# Changing a nanobody against a molybdopterin synthase subunit

The target was the molybdopterin synthase sulfur carrier subunit from Fervidicoccus.

Target sequence: MGADALKIRIRAFGLVKDLTGWDEKEEEVEDDLSVGELMRRIEFYYMRGARSEGLIVLVNGKRAPENQALKEGDEVAIIPPPSGG

Starting nanobody, numbered sequentially along the chain: QVQLVESGGGLVRPGGSLRLSCAASGSTSGINLMGWYRQAPGKQRELVARINDDGITFYADSVKGRFTISRDNAKNAVYLQMNSLKPEDTAVYYCNAIPRNRPLYAYWGQGTQVTVSS

Co-folded model of the target and the binder:
Amino acid sequence: MGADALKIRIRAFGLVKDLTGWDEKEEEVEDDLSVGELMRRIEFYYMRGARSEGLIVLVNGKRAPENQALKEGDEVAIIPPPSGG
Amino acid sequence: QVQLVESGGGLVRPGGSLRLSCAASGSTSGINLMGWYRQAPGKQRELVARINDDGITFYADSVKGRFTISRDNAKNAVYLQMNSLKPEDTAVYYCNAIPRNRPLYAYWGQGTQVTVSS
């Protein structure tokens, strides 16, 4: 159960960057963590309850389904929805 | 390293109650977030409840009003009081803990079975 940590890089853009306070961050996550659960943790810990609806999440430049498992070295980009106030 | 041990699972009839406990040991200073997840056969693991070190809670809609999460920071323990249990609450319940210095990394327990059946 001391599962290996995966190292990932997270990039935040636009209003996401404003909410998190950083534009990129290296993080460790446990094995078998899904993109969806990662986003819920980011929202809770770094975005203080800001809703994630409409955010575009790319893994290595491609849209990822919520159930996709993260892998060592993945780059996760979090892109805000189009502006529309 | 953090080690988590769940207890309190079992068989209970619909409408009954159980209290789950999870104790963290090892390098436990700085645990920010603790929570309970559950997984029924053939389904994805889902969040049930979580609580941070300030006592701010979150509950899944399916358990709100029936389950209560609480935490003892001095013991690095988290509890889940489950009332008004329903057959759909049947699952393996997992405790997790997220340290402040690795805020996207969760340590997981082995799970405890909860079965709600006649």
């Amino acid at each position: 159960m001391g599962a290996d940590a995966l190292k990932i890089r997270i990039r935040a853009f636009g209003l996401v960057k404003d909410l998190t306070g950083w534009d990129e961050k290296e993080e460790e996550v446990e094995d078998d963590l899904s993109v969806g659960e990662l986003m819920r943790r980011i929202e809770f810990y770094y975005m203080r309850g800001a809703r994630s609806e409409g955010l575009i999440v790319l893994v290595n430049g491609k849209r990822a389904p919520e159930n996709q498992a993260l892998k060592e070295g993945d780059e996760v980009a979090i892109i805000p929805p189009p502006s529309g106030g | 390293q953090v080690q988590l041990v769940e207890s309190g699972g079992g068989l209970v009839r619909p409408g009954g109650s159980l209290r789950l406990s999870c104790a963290a040991s090892g390098s436990t200073s700085g645990i920010n977030l603790m929570g309970w997840y559950r997984q029924a056969p053939g389904k994805q693991r889902e969040l049930v409840a979580r609580i941070n070190d300030d006592g701010i809670t979150f509950y899944a809609d399916s358990v709100k009003g029936r389950f209560t999460i609480s935490r003892d920071n001095a013991k690095n323990a988290v509890y889940l009081q489950m009332n008004s249990l329903k057959p759909e609450d049947t699952a393996v319940y997992y405790c997790n803990a997220i340290p402040r210095n690795r805020p996207l990394y969760a340590y997981w327990g082995q799970g405890t079975q909860v079965t709600v059946s006649s």

All structures and effects here come from computer prediction, and real binding may differ.

## Phe58 to Tyr

The first candidate had tyrosine in place of the nanobody's Phe58, a CDR2 residue with no consistent target contact. The change was predicted to be neutral and was not kept. Both the tyrosine and the nanobody's Ile56 now lay against target Phe44, so extra contact alone did not guarantee a gain.

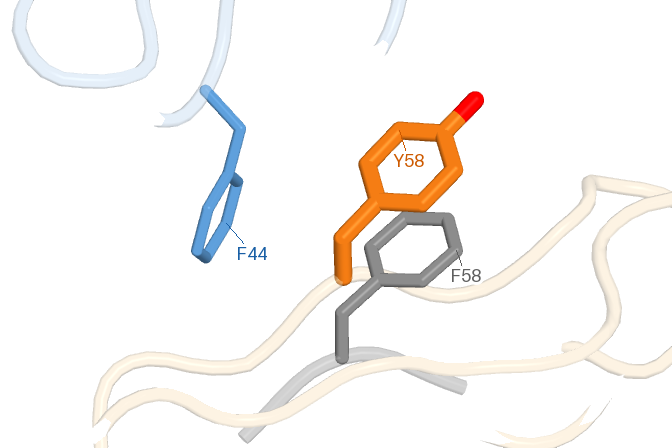
Tyrosine in place of Phe58 near target Phe44, with the old side chain gray, the new one orange and target residues blue. These views use one predicted model apiece and draw its polar contacts as dashes; the description keeps to bonds found in a majority of the models.

## Tyr105 to Val

Valine went in place of Tyr105, whose ring in CDR3 rested against target Ala5, Glu28, Val29 and Glu30. Predicted binding was weaker than for the starting design, and the nanobody could not be placed reliably. A short, branched side chain probably could not cover the same surface as the ring.

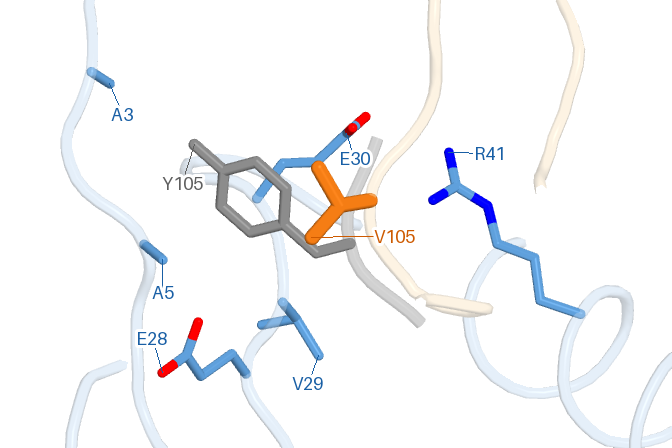
Valine in place of Tyr105, with target Ala5, Glu28, Val29 and Glu30.

## Asn52 to Tyr, Asn96 to Gln

This candidate had tyrosine in place of Asn52 in CDR2 and glutamine in place of Asn96 in CDR3. The asparagines had only grazed target Phe44 and Arg41, respectively. Together the changes were predicted to be deleterious and were dropped. No dependable binding arrangement emerged. Both replacements were larger, so either may have crowded the interface.

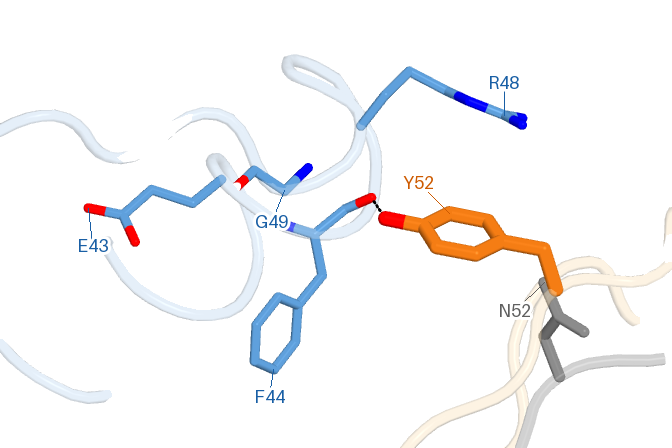
Tyrosine in place of Asn52, with target Glu43, Phe44, Arg48 and Gly49.

## Gly30 to Asn

Asparagine went in place of Gly30, a CDR1 residue that made no lasting contact with the target. Predicted binding was stronger, and this candidate became the running best. The asparagine made no lasting contact either, leaving the gain unexplained by the interface. Replacing a flexible glycine may have steadied the loop.

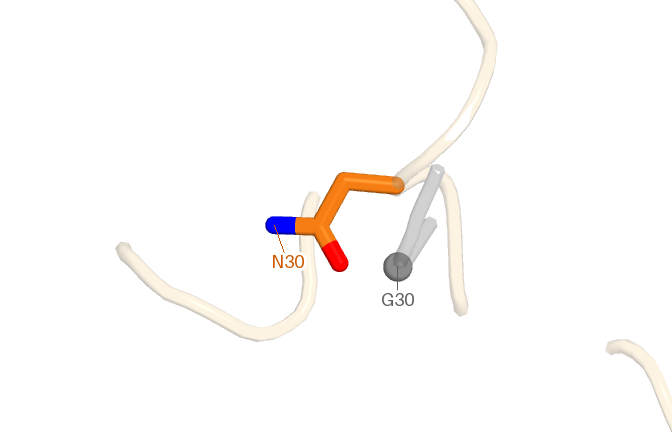
Asparagine in place of Gly30, with no target residue close enough to be drawn.

## Arg50 to Leu, Leu104 to Arg, Tyr105 to His

Here leucine was in place of Arg50, arginine in place of Leu104 and histidine in place of Tyr105. Arg50, in CDR2, had leaned on target Phe44, while Tyr105 covered target Ala5 and Glu28 to Glu30. Leu104, in CDR3, had nestled among target Glu27, Leu38, Arg41, Ile42 and Tyr46, its backbone hydrogen-bonded to Arg41.

Predicted binding was much weaker than for the running best, and the complex had no trustworthy arrangement. Putting a charge into Leu104's largely hydrophobic site was a plausible cause, though the changes were not tried separately.

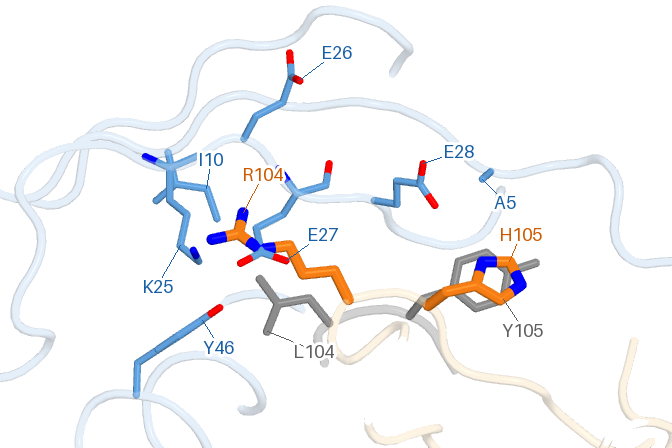
Arginine in place of Leu104 and histidine in place of Tyr105, laid onto the earlier design's pose near target Glu27, Glu28 and Tyr46.

## Leu33 to Gln, Asn52 to Gly, Arg100 to Pro

This candidate combined glutamine in place of Leu33, glycine in place of Asn52 and proline in place of Arg100. Leu33, in CDR1, had rested on target Phe44, and Arg100, in CDR3, had brushed target Tyr45. Asn52 had no regular contact in the running best.

The set was predicted to be beneficial, and all three changes were carried forward. Gln33 still met Phe44, Gly52 just reached it, and Pro100 brushed Tyr45. With contacts so similar, altered loop shape was a possible explanation, but no single change could be credited.

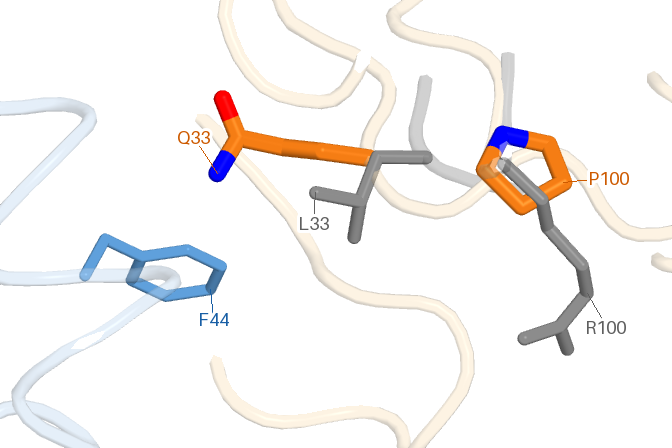
Glutamine in place of Leu33 and proline in place of Arg100, with target Phe44.

## Arg50 to Gln, Ile56 to Ser

In CDR2, glutamine went in place of Arg50 and serine in place of Ile56. Arg50 now sat close to the likewise positive target Arg40, while Ile56 had no stable contact. The pair gave stronger predicted binding and became the running best.

Gln50 lightly touched target Arg40, Ser56 skimmed target Phe44, and the nanobody's framework Leu47 settled against Arg40. Relief of charge repulsion may have helped, although the serine could also have contributed.

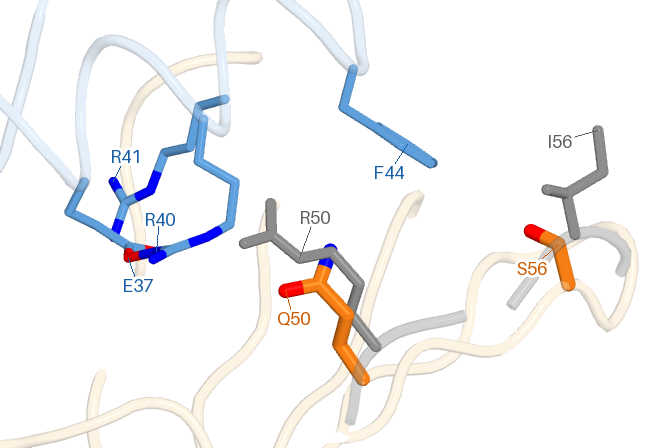
Glutamine in place of Arg50 and serine in place of Ile56, with target Glu37, Arg40, Arg41 and Phe44.

## Asn32 to Asp

Aspartate went in place of Asn32, a CDR1 residue in faint contact with target Tyr45. This was predicted to be strongly deleterious, and the asparagine stayed. The faint contact remained and the nanobody's Gln50 met target Phe44, but its Ile98 lost its packing against target Arg41. The new negative charge may have disturbed the neighboring loops.

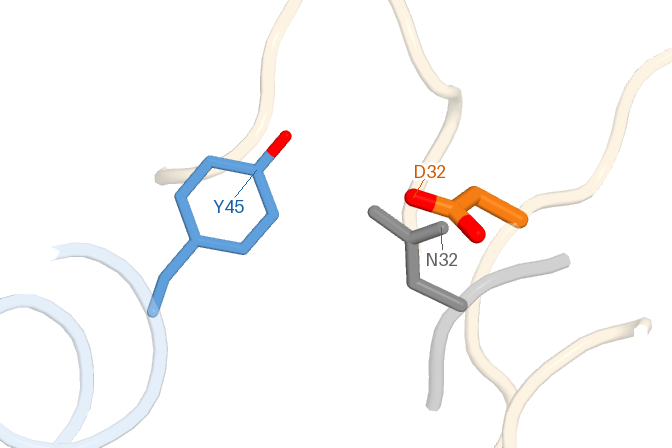
Aspartate in place of Asn32, beside target Tyr45.

## Arg102 to Lys

The next candidate had lysine in place of Arg102, the CDR3 residue that formed a salt bridge with target Glu28. Predicted binding was essentially unchanged, so the running best stood. Lysine kept the bridge and also lay along Glu28, suggesting that either positive side chain could serve.

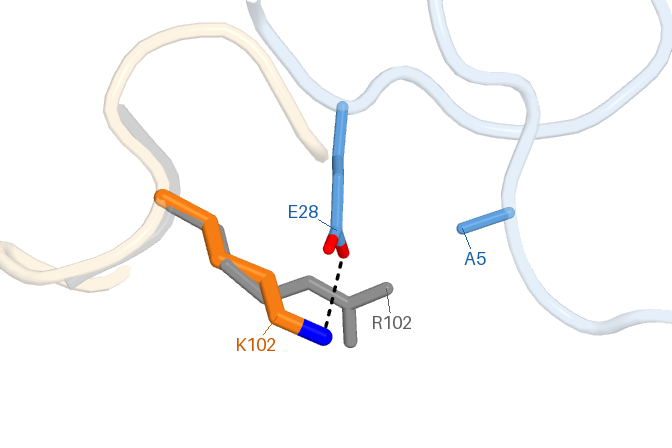
Lysine in place of Arg102, with target Ala5 and Glu28.

## Pro103 to Gly, Tyr105 to His

Glycine in place of Pro103 came with histidine in place of Tyr105, both in CDR3. The proline had sat against target Tyr45, and the tyrosine against target Ala5 and Glu28 to Glu30. Predicted binding was far weaker, and neither change was kept.

His105 retained the tyrosine's partners and added a backbone-to-backbone hydrogen bond with target Glu28, while Gly103 left Tyr45 and only grazed target Glu27 and Glu28. The nanobody's Asn32 hydrogen-bonded to Tyr45. Its Leu104 gained contact with Tyr45 and a backbone hydrogen bond to Glu27, but lost target Leu38. The new bonds perhaps could not offset a looser loop and a shifted leucine.

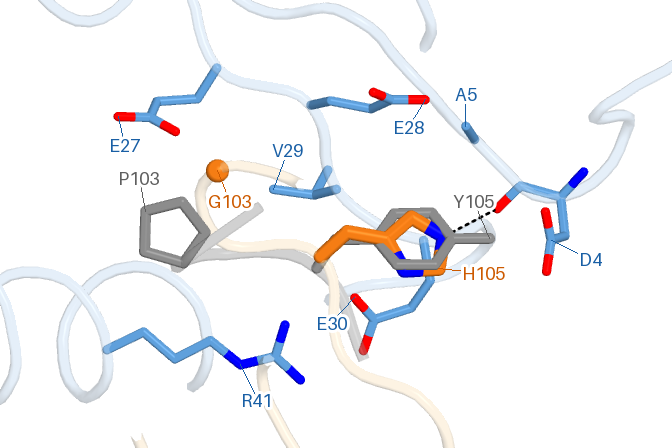
Glycine in place of Pro103 and histidine in place of Tyr105, with target Ala5 and Glu27 to Glu30.

## Asn32 to Asp, Arg102 to Tyr, Leu104 to Tyr

This candidate had aspartate in place of Asn32, plus tyrosine in place of both Arg102 and Leu104. These residues had, respectively, brushed target Tyr45, paired with target Glu28 and filled the site by target Leu38, Ile42 and Tyr46.

The combination was predicted to be highly deleterious, and its position on the target was uncertain. Asp32 had already been costly alone. Removing the salt bridge's positive charge and enlarging the leucine may have added to the damage.

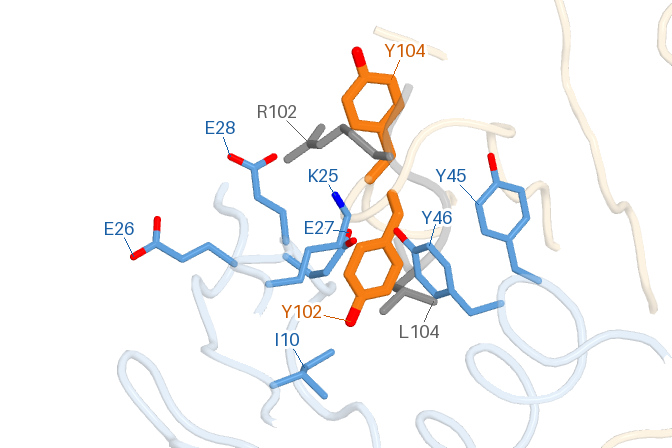
Tyrosine in place of Arg102 and Leu104, laid onto the earlier design's pose near target Glu27, Glu28, Tyr45 and Tyr46.

## Tyr105 to Thr

Threonine went in place of Tyr105, which lay across target Ala5 and Glu28 to Glu30. Compared with the running best, predicted binding was much weaker, with no reliable placement. Like valine, threonine was probably too small to stand in for the ring, despite offering a hydroxyl group.

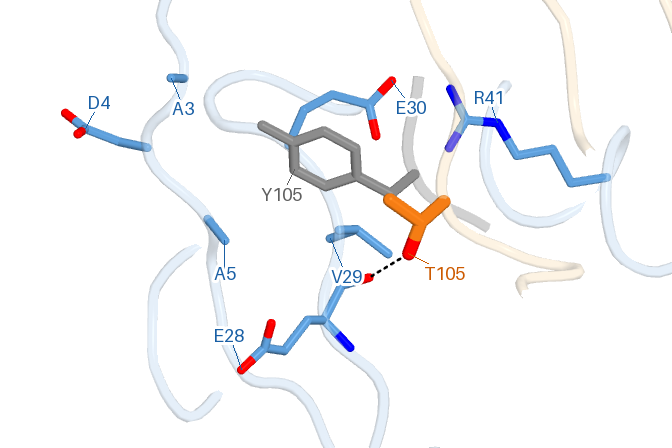
Threonine in place of Tyr105, with target Ala5, Glu28, Val29 and Glu30.

## Arg102 to Asp

With aspartate in place of Arg102, this candidate reversed the charge of the residue paired with target Glu28. It was predicted to be strongly deleterious, and no convincing complex emerged. Whereas lysine had preserved the attraction, aspartate was likely repelled by this acidic stretch of the target.

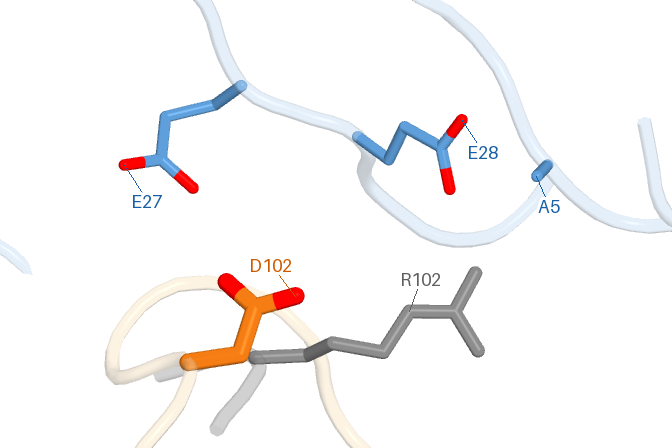
Aspartate in place of Arg102, with target Ala5, Glu27 and Glu28.

## Gln33 to Leu, Pro100 to Arg

Leucine in place of Gln33 and arginine in place of Pro100 restored two starting residues. The glutamine had rested on target Phe44, and the proline had skimmed target Tyr45. The reversal was predicted to be neutral, so Gln33 and Pro100 stayed.

Both contacts persisted. Target Glu37 lost its hydrogen bond and packing with the nanobody's Tyr37 but gained a salt bridge to the nanobody's Arg45. The result hinted that Gly52 mattered in the earlier three-way gain, though the surrounding sequence had since changed.

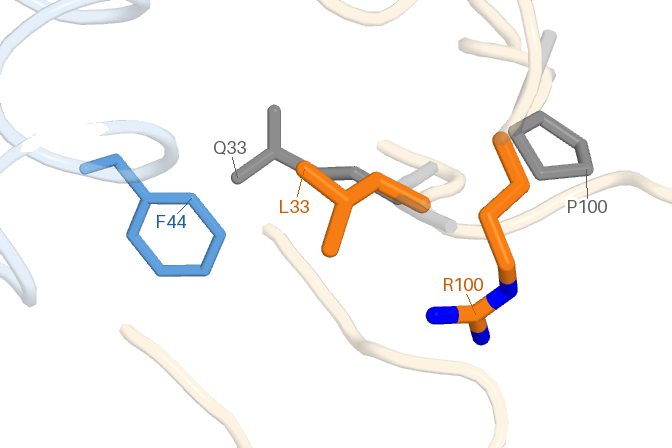
Leucine in place of Gln33 and arginine in place of Pro100, with target Phe44.

## Ser56 to Gly, Ile98 to Thr, Pro103 to Gln

Here glycine was in place of Ser56, threonine in place of Ile98 and glutamine in place of Pro103. Ser56 had just reached target Phe44, while in CDR3 Ile98 pressed against target Arg41 and Pro103 against target Tyr45. Predicted binding was far weaker than for the running best, and the pose was unresolved. Making two nonpolar contact residues polar may have been responsible, but the individual effects were unknown.

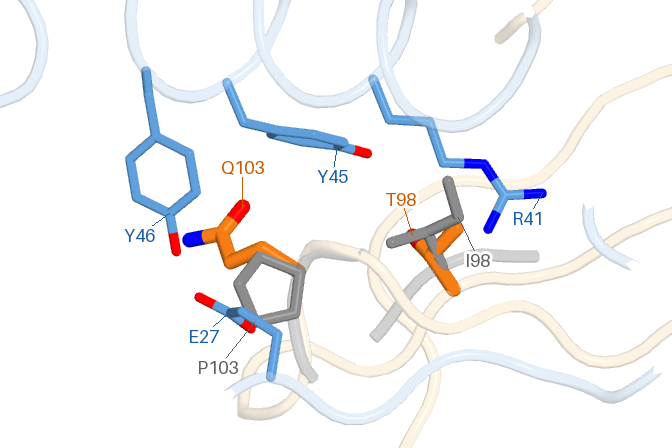
Threonine in place of Ile98 and glutamine in place of Pro103, with target Glu27, Arg41, Tyr45 and Tyr46.

## Gln33 to Asn

Asparagine went in place of Gln33, shortening the side chain that met target Phe44 by one carbon. The change was predicted to be very deleterious and was discarded. Asn33 still touched Phe44, so the contacts did not explain the loss. Leucine and glutamine may both have offered the ring more nonpolar surface.

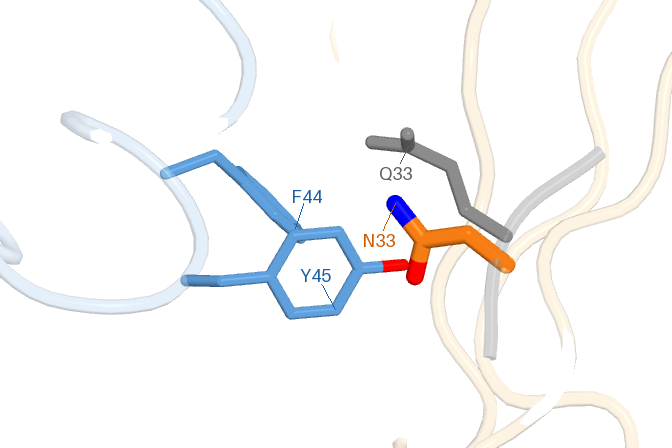
Asparagine in place of Gln33, with target Phe44 and Tyr45.

## Ser56 to Arg, Tyr105 to Gly

This candidate paired arginine in place of Ser56 with glycine in place of Tyr105. The serine had grazed target Phe44, and the tyrosine had covered target Ala5 and Glu28 to Glu30. Weaker predicted binding left the running best in place.

Arg56 lay against Phe44, but Gly105 made only glancing contact with target Glu28 to Glu30 and Arg41. The nanobody's Arg102 now rested against Glu28 without its salt bridge. Losing the ring and the bridge probably outweighed anything Arg56 added.

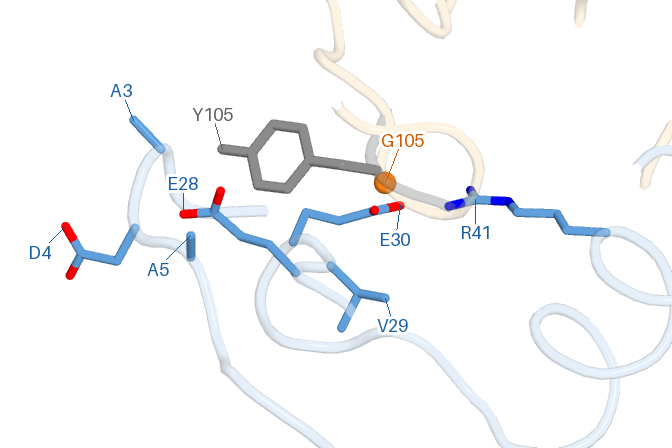
Glycine in place of Tyr105, with target Ala5, Glu28 to Glu30 and Arg41.

## Ile98 to Gln

Glutamine went in place of Ile98, which had pressed against target Arg41. Predicted binding was much weaker, and the isoleucine stayed. Gln98 only just reached Arg41, suggesting that a nonpolar side chain better suited the hydrocarbon portion of that arginine.

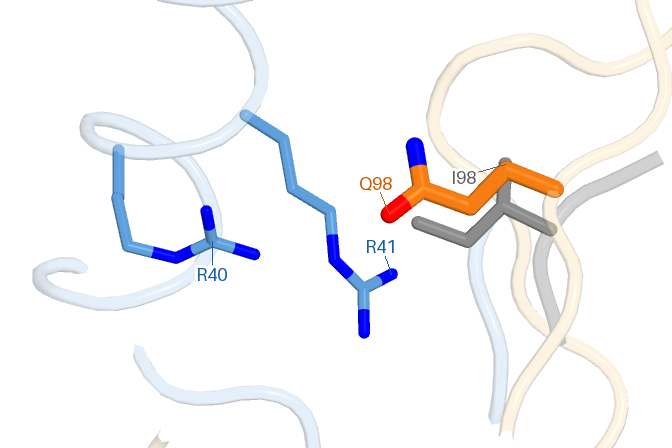
Glutamine in place of Ile98, with target Arg40 and Arg41.

## The overall best design

The best design carried Asn30, Gln33, Gln50, Gly52, Ser56 and Pro100. Its predicted binding was much stronger than that of the starting nanobody, although the modelled interface was only moderately certain.

Final sequence: QVQLVESGGGLVRPGGSLRLSCAASGSTSNINQMGWYRQAPGKQRELVAQIGDDGSTFYADSVKGRFTISRDNAKNAVYLQMNSLKPEDTAVYYCNAIPPNRPLYAYWGQGTQVTVSS

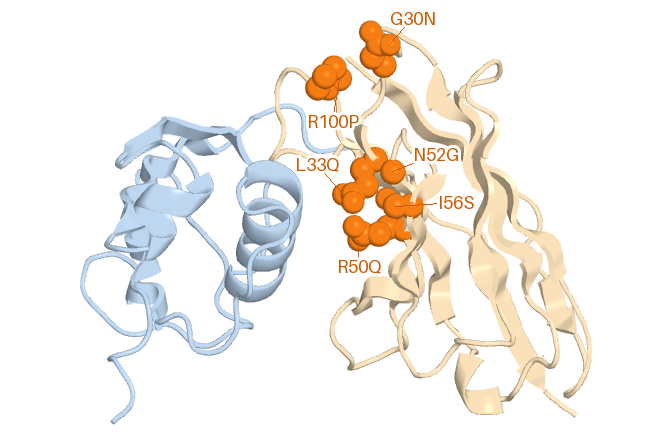
The whole final complex, with the target pale blue, the nanobody pale orange and side chains that differ from the start as orange spheres.

## What this target wants from a binder

The predictions favored preserving the CDR3 contacts: nonpolar Ile98 against target Arg41, Pro103 against target Tyr45, and Leu104 among target Leu38, Ile42 and Tyr46. Positions 103 and 104 were only changed alongside others, so their preferences were less certain. Position 102 favored arginine or lysine opposite target Glu28, and position 105 favored tyrosine across target Ala5 and Glu28 to Glu30.

Around that core, glutamine or leucine at position 33 suited target Phe44, and neutral Gln50 appeared to suit target Arg40. The nanobody's Ala106 backbone and Trp108 hydrogen-bonded to target Glu30, its Tyr37 to target Glu37, and its Leu47 rested on Arg40, though these positions were never varied. The accepted changes all lay at or beyond the edges of the CDR3 contact patch, including Asn30, which had no steady contact at all.

The predictions argued against aspartate at nanobody positions 32 or 102, asparagine at 33, glutamine at 98 and small side chains at 105.